The target was a cobalt chelatase from Gemmatimonadota, and the sequence used may represent just one domain of the protein.

Target sequence: MFPCTTRRHAFAQFLVCASGCCCGRTDKGKPAVPVSRLKTEWRARRLNPRVQLTIAECLGPCDLVNVVAVFSDDDPIWLGGLVEEQSFVELVLWATASRDASQLLPLPPTLQPHRFQRFTAPPPSPELL

Its binding site combined short strands with the loops around them, offering hydrophobic side chains, exposed backbone and an arginine-rich stretch near the N-terminus. Design began from a largely helical minibinder of 83 residues.

Starting binder: HLKFIIRNIDPSNLAKNLVAVFAILAFFLQRGKLTEKEVKEELKELSKYLKIDIDADEVLEAMKEPDDDDEFEYLAKKYEENA

Co-folded model of the target and the binder:
């Protein structure tokens, strides 16, 4: 039995890139990441602590702005090209439905086109190091 | 396999993404996929890899508070300033 001493009780962790080379590049005509709205929605819907939101800087890859990673007991889900406000609305809805179900629900069809493989399976490419 | 994921978060900005690393480790700790010992070892290896003085015990203590990404942000800034 592995002891767990943390009081965080999340079954899903949403890691949202907000800035850096691949996110929030309005200076290059890319849309801003709606960080304030995401934080407001997370609080208003009381998604923490069961579905956690973490705002980070660049997650790579920079070509697929904007990027989100979602961790659970399953393999991580990576989403890229989140340039529409509606995509972030769908993200909040997915997190909310998952909280209500007490487990991370399957990736909604509206977000499927944004899914990508962040890391290829073995053998690792030297270019991925 | 978490080492592979953590190390491949944009290596040119890993020091600035310490909050993300701490949050991922905290998540896997509370899901039972890592032990406290394993988290400490990962933080020590990360410290050596980045050449940043990360206090593994301090980070682990921060992981014991719910919804404590603010504390991760504080620690990340502190460690980056000491780099």
């Amino acid at each position: 039995m592995f002891p767990c001493t943390t009081r965080r009780h999340a079954f899903a962790q949403f890691l949202v890139c907000a800035s850096g080379c691949c996110c929030g590049r309005t200076d290059k005509g890319k849309p801003a990441v709606p960080v304030s709205r995401l934080k407001t929605e997370w609080r208003a819907r009381r998604l923490n602590p069961r579905v956690q939101l973490t705002i980070a800087e660049c997650l790579g890859p920079c070509d697929l702005v904007n990027v989100v990673a979602v961790f659970s007991d399953d393999d991580p889900i990576w989403l890229g090209g989140l340039v529409e406000e509606q995509s972030f609305v769908e993200l909040v809805l997915w997190a909310t439905a998952s909280r209500d179900a007490s487990q991370l629900l399957p990736l909604p069809p509206t977000l499927q086109p944004h899914r990508f493989q962040r890391f290829t399976a073995p053998p690792p490419s030297p270019e991925l190091l | 396999h978490l080492k592979f994921i953590i190390r491949n978060i944009d290596p040119s900005n890993l020091a600035k993404n310490l909050v993300a690393v701490f949050a991922i480790l905290a998540f896997f700790l509370q899901r039972g996929k890592l032990t406290e010992k394993e988290v400490k070892e990962e933080l020590k290896e990360l410290s050596k890899y980045l050449k940043i003085d990360i206090d593994a015990d301090e980070v682990l203590e921060a992981m014991k508070e719910p919804d404590d990404d603010d504390e991760f942000e504080y620690l990340a800034k502190k460690y980056e300033e000491n780099a």

All complexes described here were modeled, and every binding outcome is a prediction rather than a measurement. Each trial edited the best design so far, called the template, and was compared with it. Edits always refer to the binder.

## Trial 1: F27I

With F27I, computed binding went down sharply. In the template, F27 projected from the binder's first helix onto target A10, F11, A12, Q13, F71 and S72. The isoleucine variant could not be placed on the target with confidence. Isoleucine is hydrophobic too, but it is shorter and branches near the backbone, so it probably could not cover the surface that a flat aromatic ring did. The template kept F27.

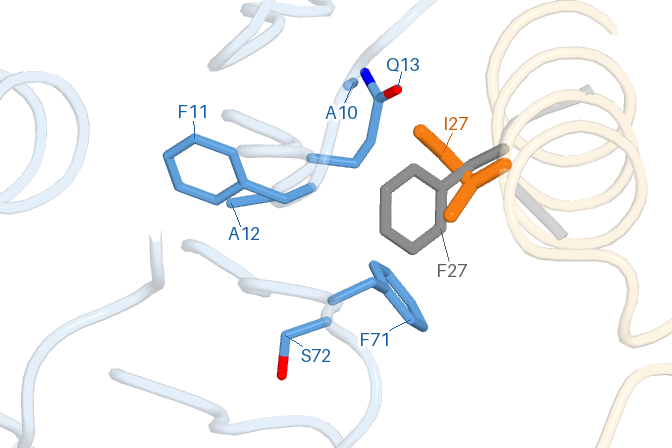
F27I near target A10, F11, Q13 and F71, with the variant laid onto the earlier pose; in close-ups the old side chain is gray, the new one orange and the target's residues blue. These views use one predicted model apiece and draw its polar contacts as dashes; the description keeps to bonds found in a majority of the models.

## Trial 2: E36D

E36D left predicted binding essentially unchanged. The glutamate, in the binder's second helix, had rested against target T5 and hydrogen-bonded to it. Aspartate, one methylene shorter, made no consistent contact. That bond was apparently worth little, as is common where water can replace a polar partner. The edit was not kept.

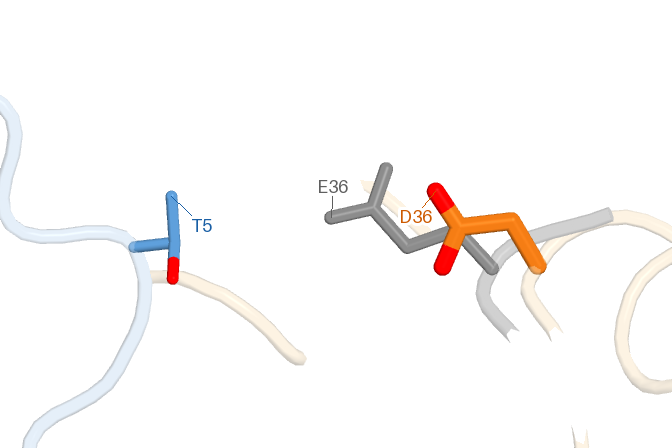
E36D beside target T5.

## Trial 3: F4Q and D69N

The variant carrying F4Q and D69N ranked level with the template. Binder loop residue F4 had lain against target F119, which glutamine only grazed. In the fourth helix, D69 had formed a salt bridge with target R8 and a hydrogen bond with T54. Neutral asparagine instead leaned on target T54 and bonded to the backbone of I55, while binder A26 gained contact with target R8. Either the lost interactions were minor or the new ones compensated. Neither edit was carried forward.

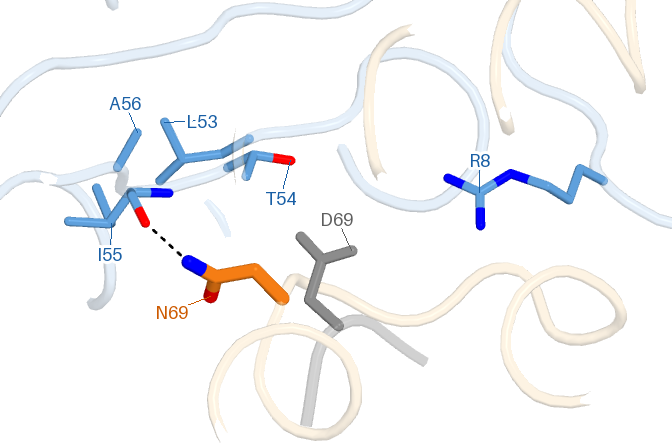
D69N among target R8, T54 and I55.

## Trial 4: Q30M

Q30M was predicted to bind better. Glutamine, in the first helix, had touched target T6, R8 and A10 and hydrogen-bonded to the A10 backbone. Methionine gave up that bond and settled against target R7 and R8. An arginine has a hydrocarbon stem beneath its charged tip, which may suit a flexible, nonpolar neighbor.

The binder also shifted. Its N8 reached target F71 and its D10 formed a salt bridge with target R118, while its F4 and I5 left target F119 and F71, respectively. The gain may therefore reflect the new seating as well as local packing. This design became the template.

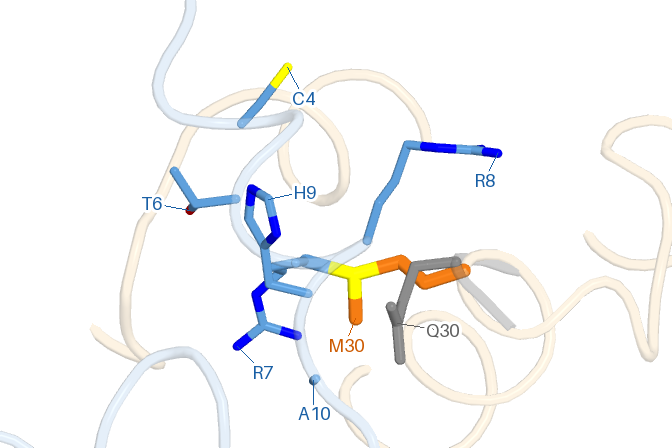
Q30M near target T6, R7, R8 and A10.

## Trial 5: D67E

Computed binding went down with D67E. The aspartate, in the loop before the binder's fourth helix, had hydrogen-bonded to target T6, whereas glutamate merely brushed target R8. The binder moved again, bringing its F4 and I5 onto target F119 and its K16 onto target E57. It lost the N8 contact with target F71, the D10 salt bridge and the bond from N17 to the target E57 backbone. In this template, the longer side chain seems to have disturbed the overall fit. D67 stayed.

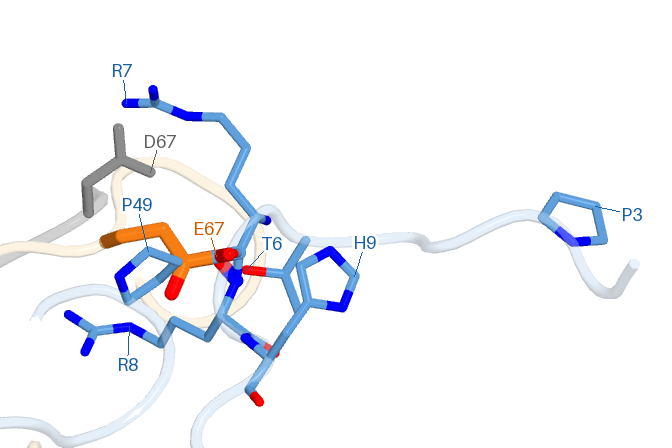
D67E near target T6, R7 and R8.

## Trial 6: I24L and P66A

Together, I24L and P66A ranked higher. In the first helix, isoleucine had contacted target L15 and F71, and leucine retained only F71. At loop position 66, both proline and alanine made just glancing contact around target R7. The new interactions appeared nearby: binder K64 formed a backbone-to-backbone hydrogen bond with target R7, and binder D67 came to rest against that arginine.

Removing proline may have freed the loop to approach the target, and leucine generally favors a helix more than isoleucine does. Neither edit was tested alone, so the credit cannot be divided. Both entered the template.

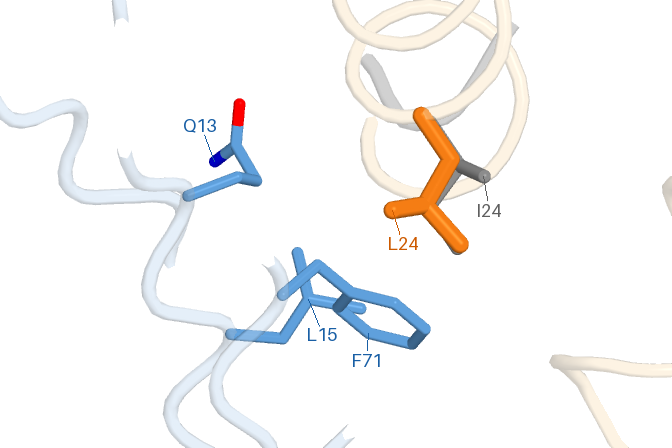
I24L beside target L15 and F71.

## Trial 7: R7K and R31Y

The pair R7K and R31Y was predicted to bind worse. Binder position 7, in a loop, only skimmed target F119 with either side chain. Binder R31, in the first helix, had lain against target F11, bonded to the A10 backbone and formed a salt bridge with D73. Tyrosine still contacted F11 and hydrogen-bonded to D73, but lost the charge pairing and the backbone bond. Binder M30 also lost contact with target H9. Position 31 is the likelier cause, although it was not isolated. Both edits were dropped.

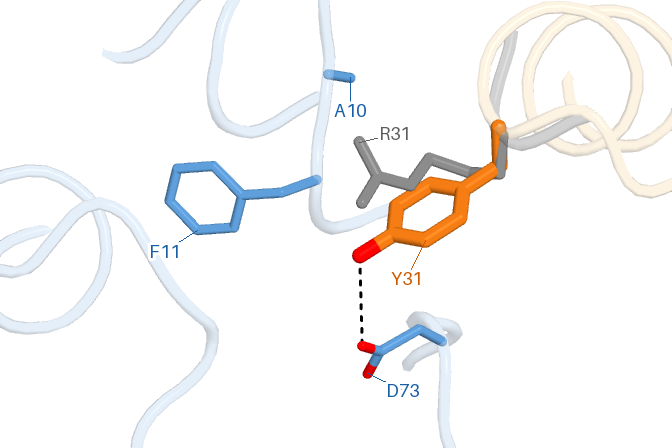
R31Y with target A10, F11 and D73.

## Trial 8: N13H

N13H made no clear difference to computed binding. Asparagine and histidine both sat against target C58 from the loop before the binder's first helix. Elsewhere, binder K64 and D67 lost their interactions with target R7 at no evident cost, a reason not to attribute the gain in trial 6 to those contacts alone. The template retained N13.

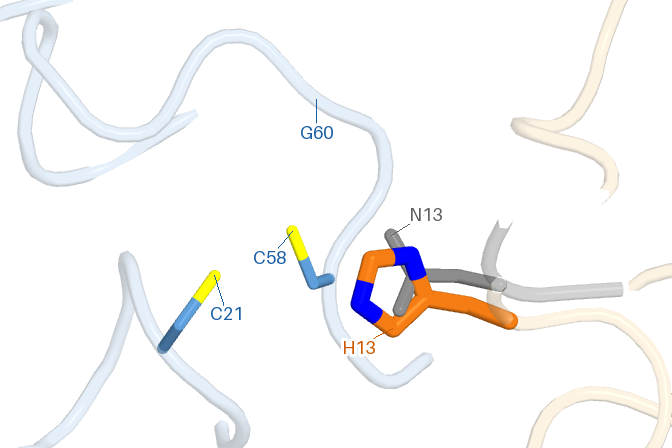
N13H near target C58 and G60.

## Trial 9: D67E

Tried on the updated template, D67E ranked about the same. Binder D67 now lay against target R7 and used its backbone to hydrogen-bond with target Q52. Glutamate preserved both interactions and also reached target P49. A bond made by the backbone can survive a side-chain swap, which may explain why an edit that was costly in trial 5 was tolerated in this setting. It was not adopted.

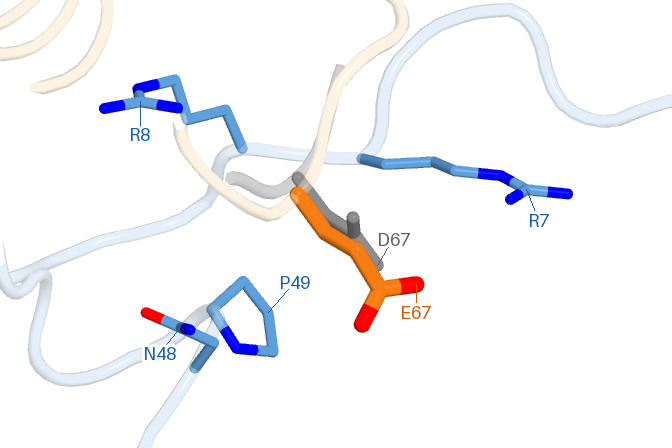
D67E near target R7 and P49.

## Trial 10: N8Y and K16G

Computed binding went up with N8Y and K16G, both in the binder's opening loop. N8 had touched target F71, and tyrosine extended that contact to P76. Aromatic rings pack well against both phenylalanine and proline. Position 16 had little contact with target E57 before or after, but glycine may have let the loop relax, and binder N13 gained contact with target L59. The tyrosine offers the more visible explanation, though either edit could have contributed. Both were carried forward.

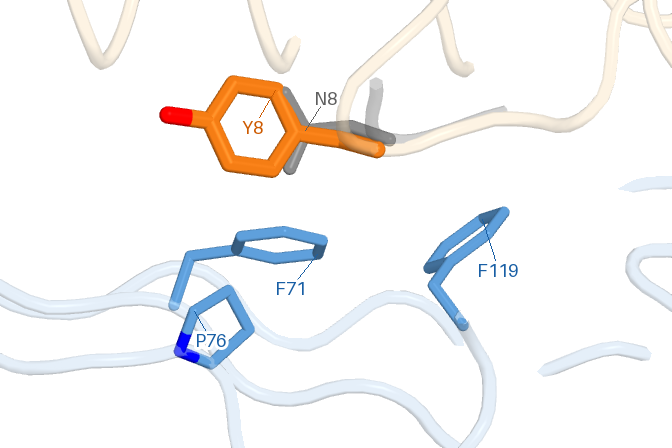
N8Y beside target F71 and P76.

## Trial 11: A23E and D68T

A23E with D68T ranked lower. In the first helix, A23 had sat against target T54. Glutamate kept that contact and added a salt bridge to target R8, and binder K33 gained contact with target D73, including a backbone hydrogen bond. However, the backbone of binder loop residue D68 had bonded to target R8, while threonine only grazed R7. Binder D67 also lost its backbone bonds to target N48 and Q52, and D69 its bond to T54. Disruption of this network probably outweighed the new salt bridge. The template was unchanged.

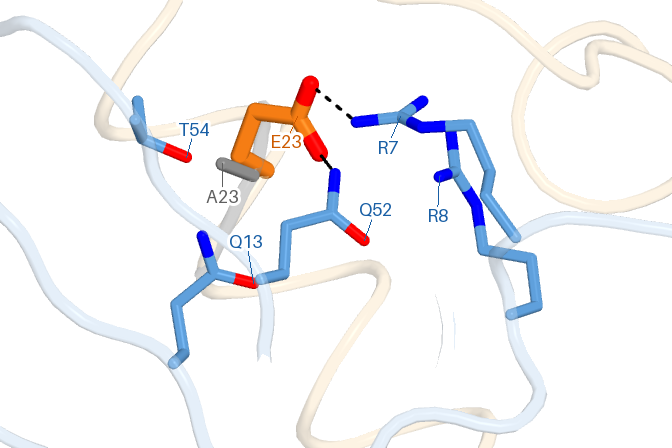
A23E near target R8 and T54.

## Trial 12: G16L and F27S

The design with G16L and F27S was predicted to bind far worse, and no reliable placement on the target emerged. Binder G16 had hardly contacted target E57, whereas F27 had covered the patch around target F11 and F71. Small, polar serine would leave that patch largely bare. Given trial 1, losing the ring could account for the result, though leucine may also have strained the loop. Neither edit was kept.

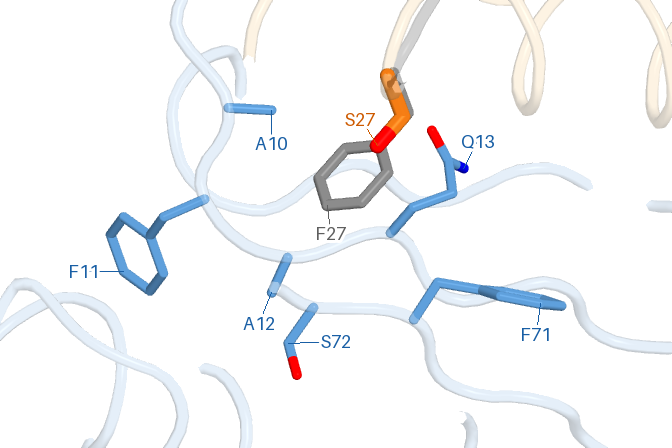
F27S near target A10, F11, Q13 and F71, with the variant laid onto the earlier pose.

## Trial 13: N13Y and A23Y

N13Y and A23Y sent computed binding down steeply. Binder N13 had contacted target C58 and L59 and hydrogen-bonded to R118, while tyrosine touched only C58 and G60. Binder Y23 still met target T54, but the pose shifted, and binder D67 and D68 lost their backbone bonds to target N48, Q52 and R8.

Those bonds also disappeared alongside A23E, suggesting that a large residue at 23 crowds this region. Both trials included a second edit, so that remains an inference. The template stood.

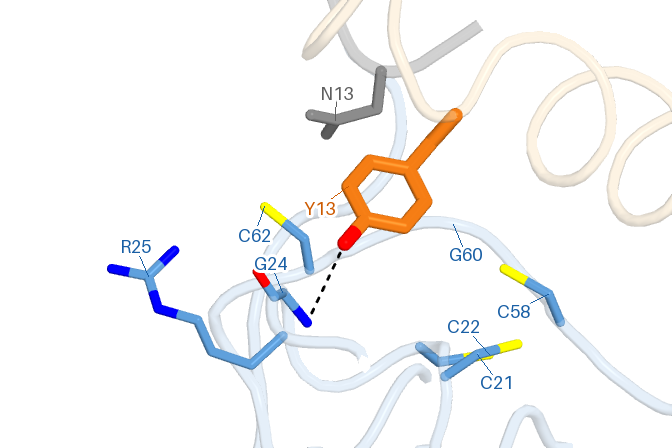
N13Y near target C58 and G60, with the old binder laid onto the new pose.

## Trial 14: A20V and E65S

Predicted binding held steady with A20V and E65S. In the first helix, A20 had only approached the target, whereas valine packed against target L15, A56 and L59. In the third helix, glutamate and serine both stayed at the fringe near target R7. The contacts do not explain why the added hydrophobic packing brought no gain. Both edits were set aside.

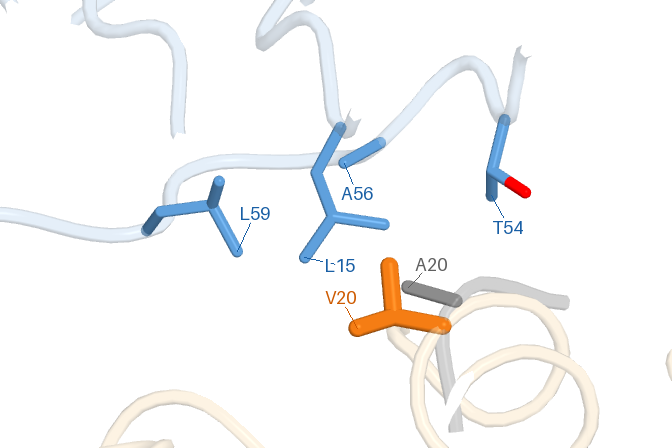
A20V among target L15, A56 and L59.

## Trial 15: M63Q and D69T

M63Q with D69T ranked much lower, and the binder adopted a different pose. M63, in the third helix, had lightly touched target T6 and R8, while glutamine made no lasting contact. Threonine at 69 lay against target A56, abandoning the aspartate's interactions with R8 and T54.

Charge loss alone is an unlikely explanation, since D69N had been tolerated in trial 3, albeit in an earlier template. Threonine's branching may have fit poorly, or methionine may have supported the binder's own fold. The edits were discarded.

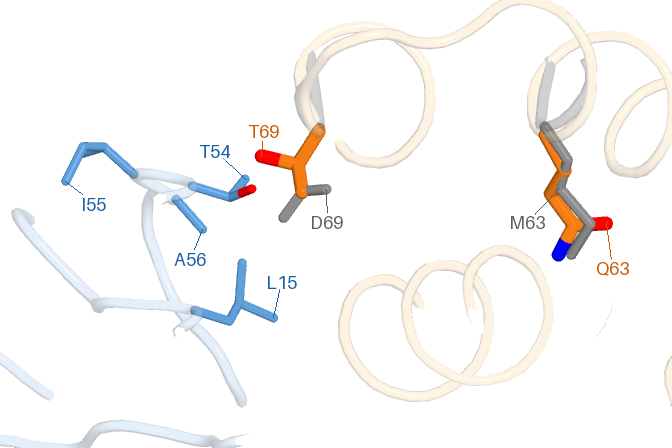
D69T and M63Q with target T54, I55 and A56, the old binder laid onto the new pose.

## Trial 16: E65R and F72M

E65R and F72M were together predicted to bind worse. Binder position 65 remained marginal, but now placed a positive charge near target R7. In the fourth helix, F72 had packed against target R8, which methionine scarcely reached. Binder D67 also lost its backbone bond to target N48. Charge repulsion and the loss of an aromatic face against arginine are both plausible causes. Neither edit was retained.

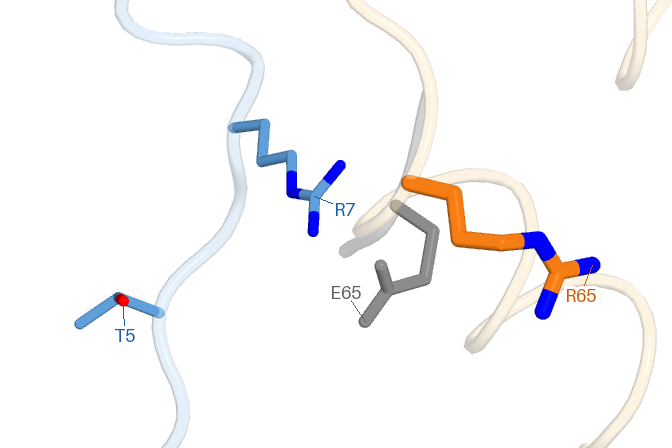
E65R near target T5 and R7.

## The final design

The best design was the template from trial 10, carrying N8Y, K16G, I24L, Q30M and P66A. It was predicted to bind far better than the starting binder, with a confidently modeled interface.

Final binder: HLKFIIRYIDPSNLAGNLVAVFALLAFFLMRGKLTEKEVKEELKELSKYLKIDIDADEVLEAMKEADDDDEFEYLAKKYEENA

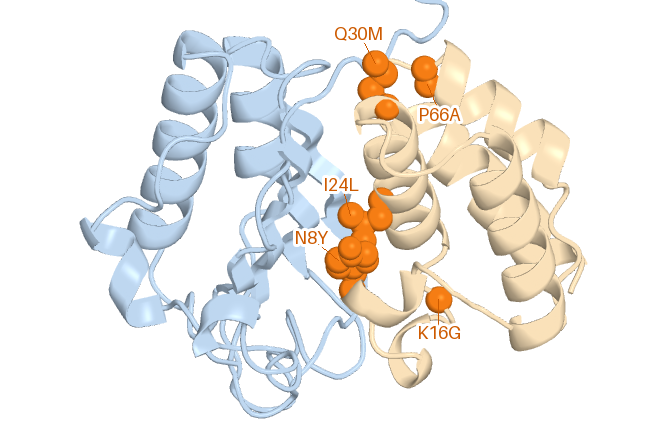
The final complex, with the target in pale blue, the binder in pale orange and side chains that differ from the start as orange spheres.

## What this target wants

The predictions favored a hydrophobic center on the binder's first helix. The clearest requirement was phenylalanine at 27, covering target A10 to Q13, F71 and S72. Methionine was preferred to glutamine at 30, against target R8 and H9. Leucine at 24 and tyrosine at 8 both met target F71, though each arrived with a partner edit, alanine at 66 and glycine at 16, respectively.

Around that center, the models favored keeping arginine at 31 for target D73 and the A10 backbone. Binder N13 and N17 held the target's E57 to L59 loop, with histidine tolerated at 13 in an earlier template. On the other flank, the backbones of binder K64, D67 and D68 bonded to target R7, R8, N48 and Q52, supported by aspartate at 69 and phenylalanine at 72.

Above all, the predictions argued against replacing F27 with a smaller, nonaromatic residue. Paired edits also cautioned against bulk at 23, losing the charge at 31, and changes at 63, 65, 68, 69 or 72 that unsettle the binder's hold around target R7 and R8. Extra contacts did not reliably raise computed binding, so each is best judged by what happens to the rest of the interface.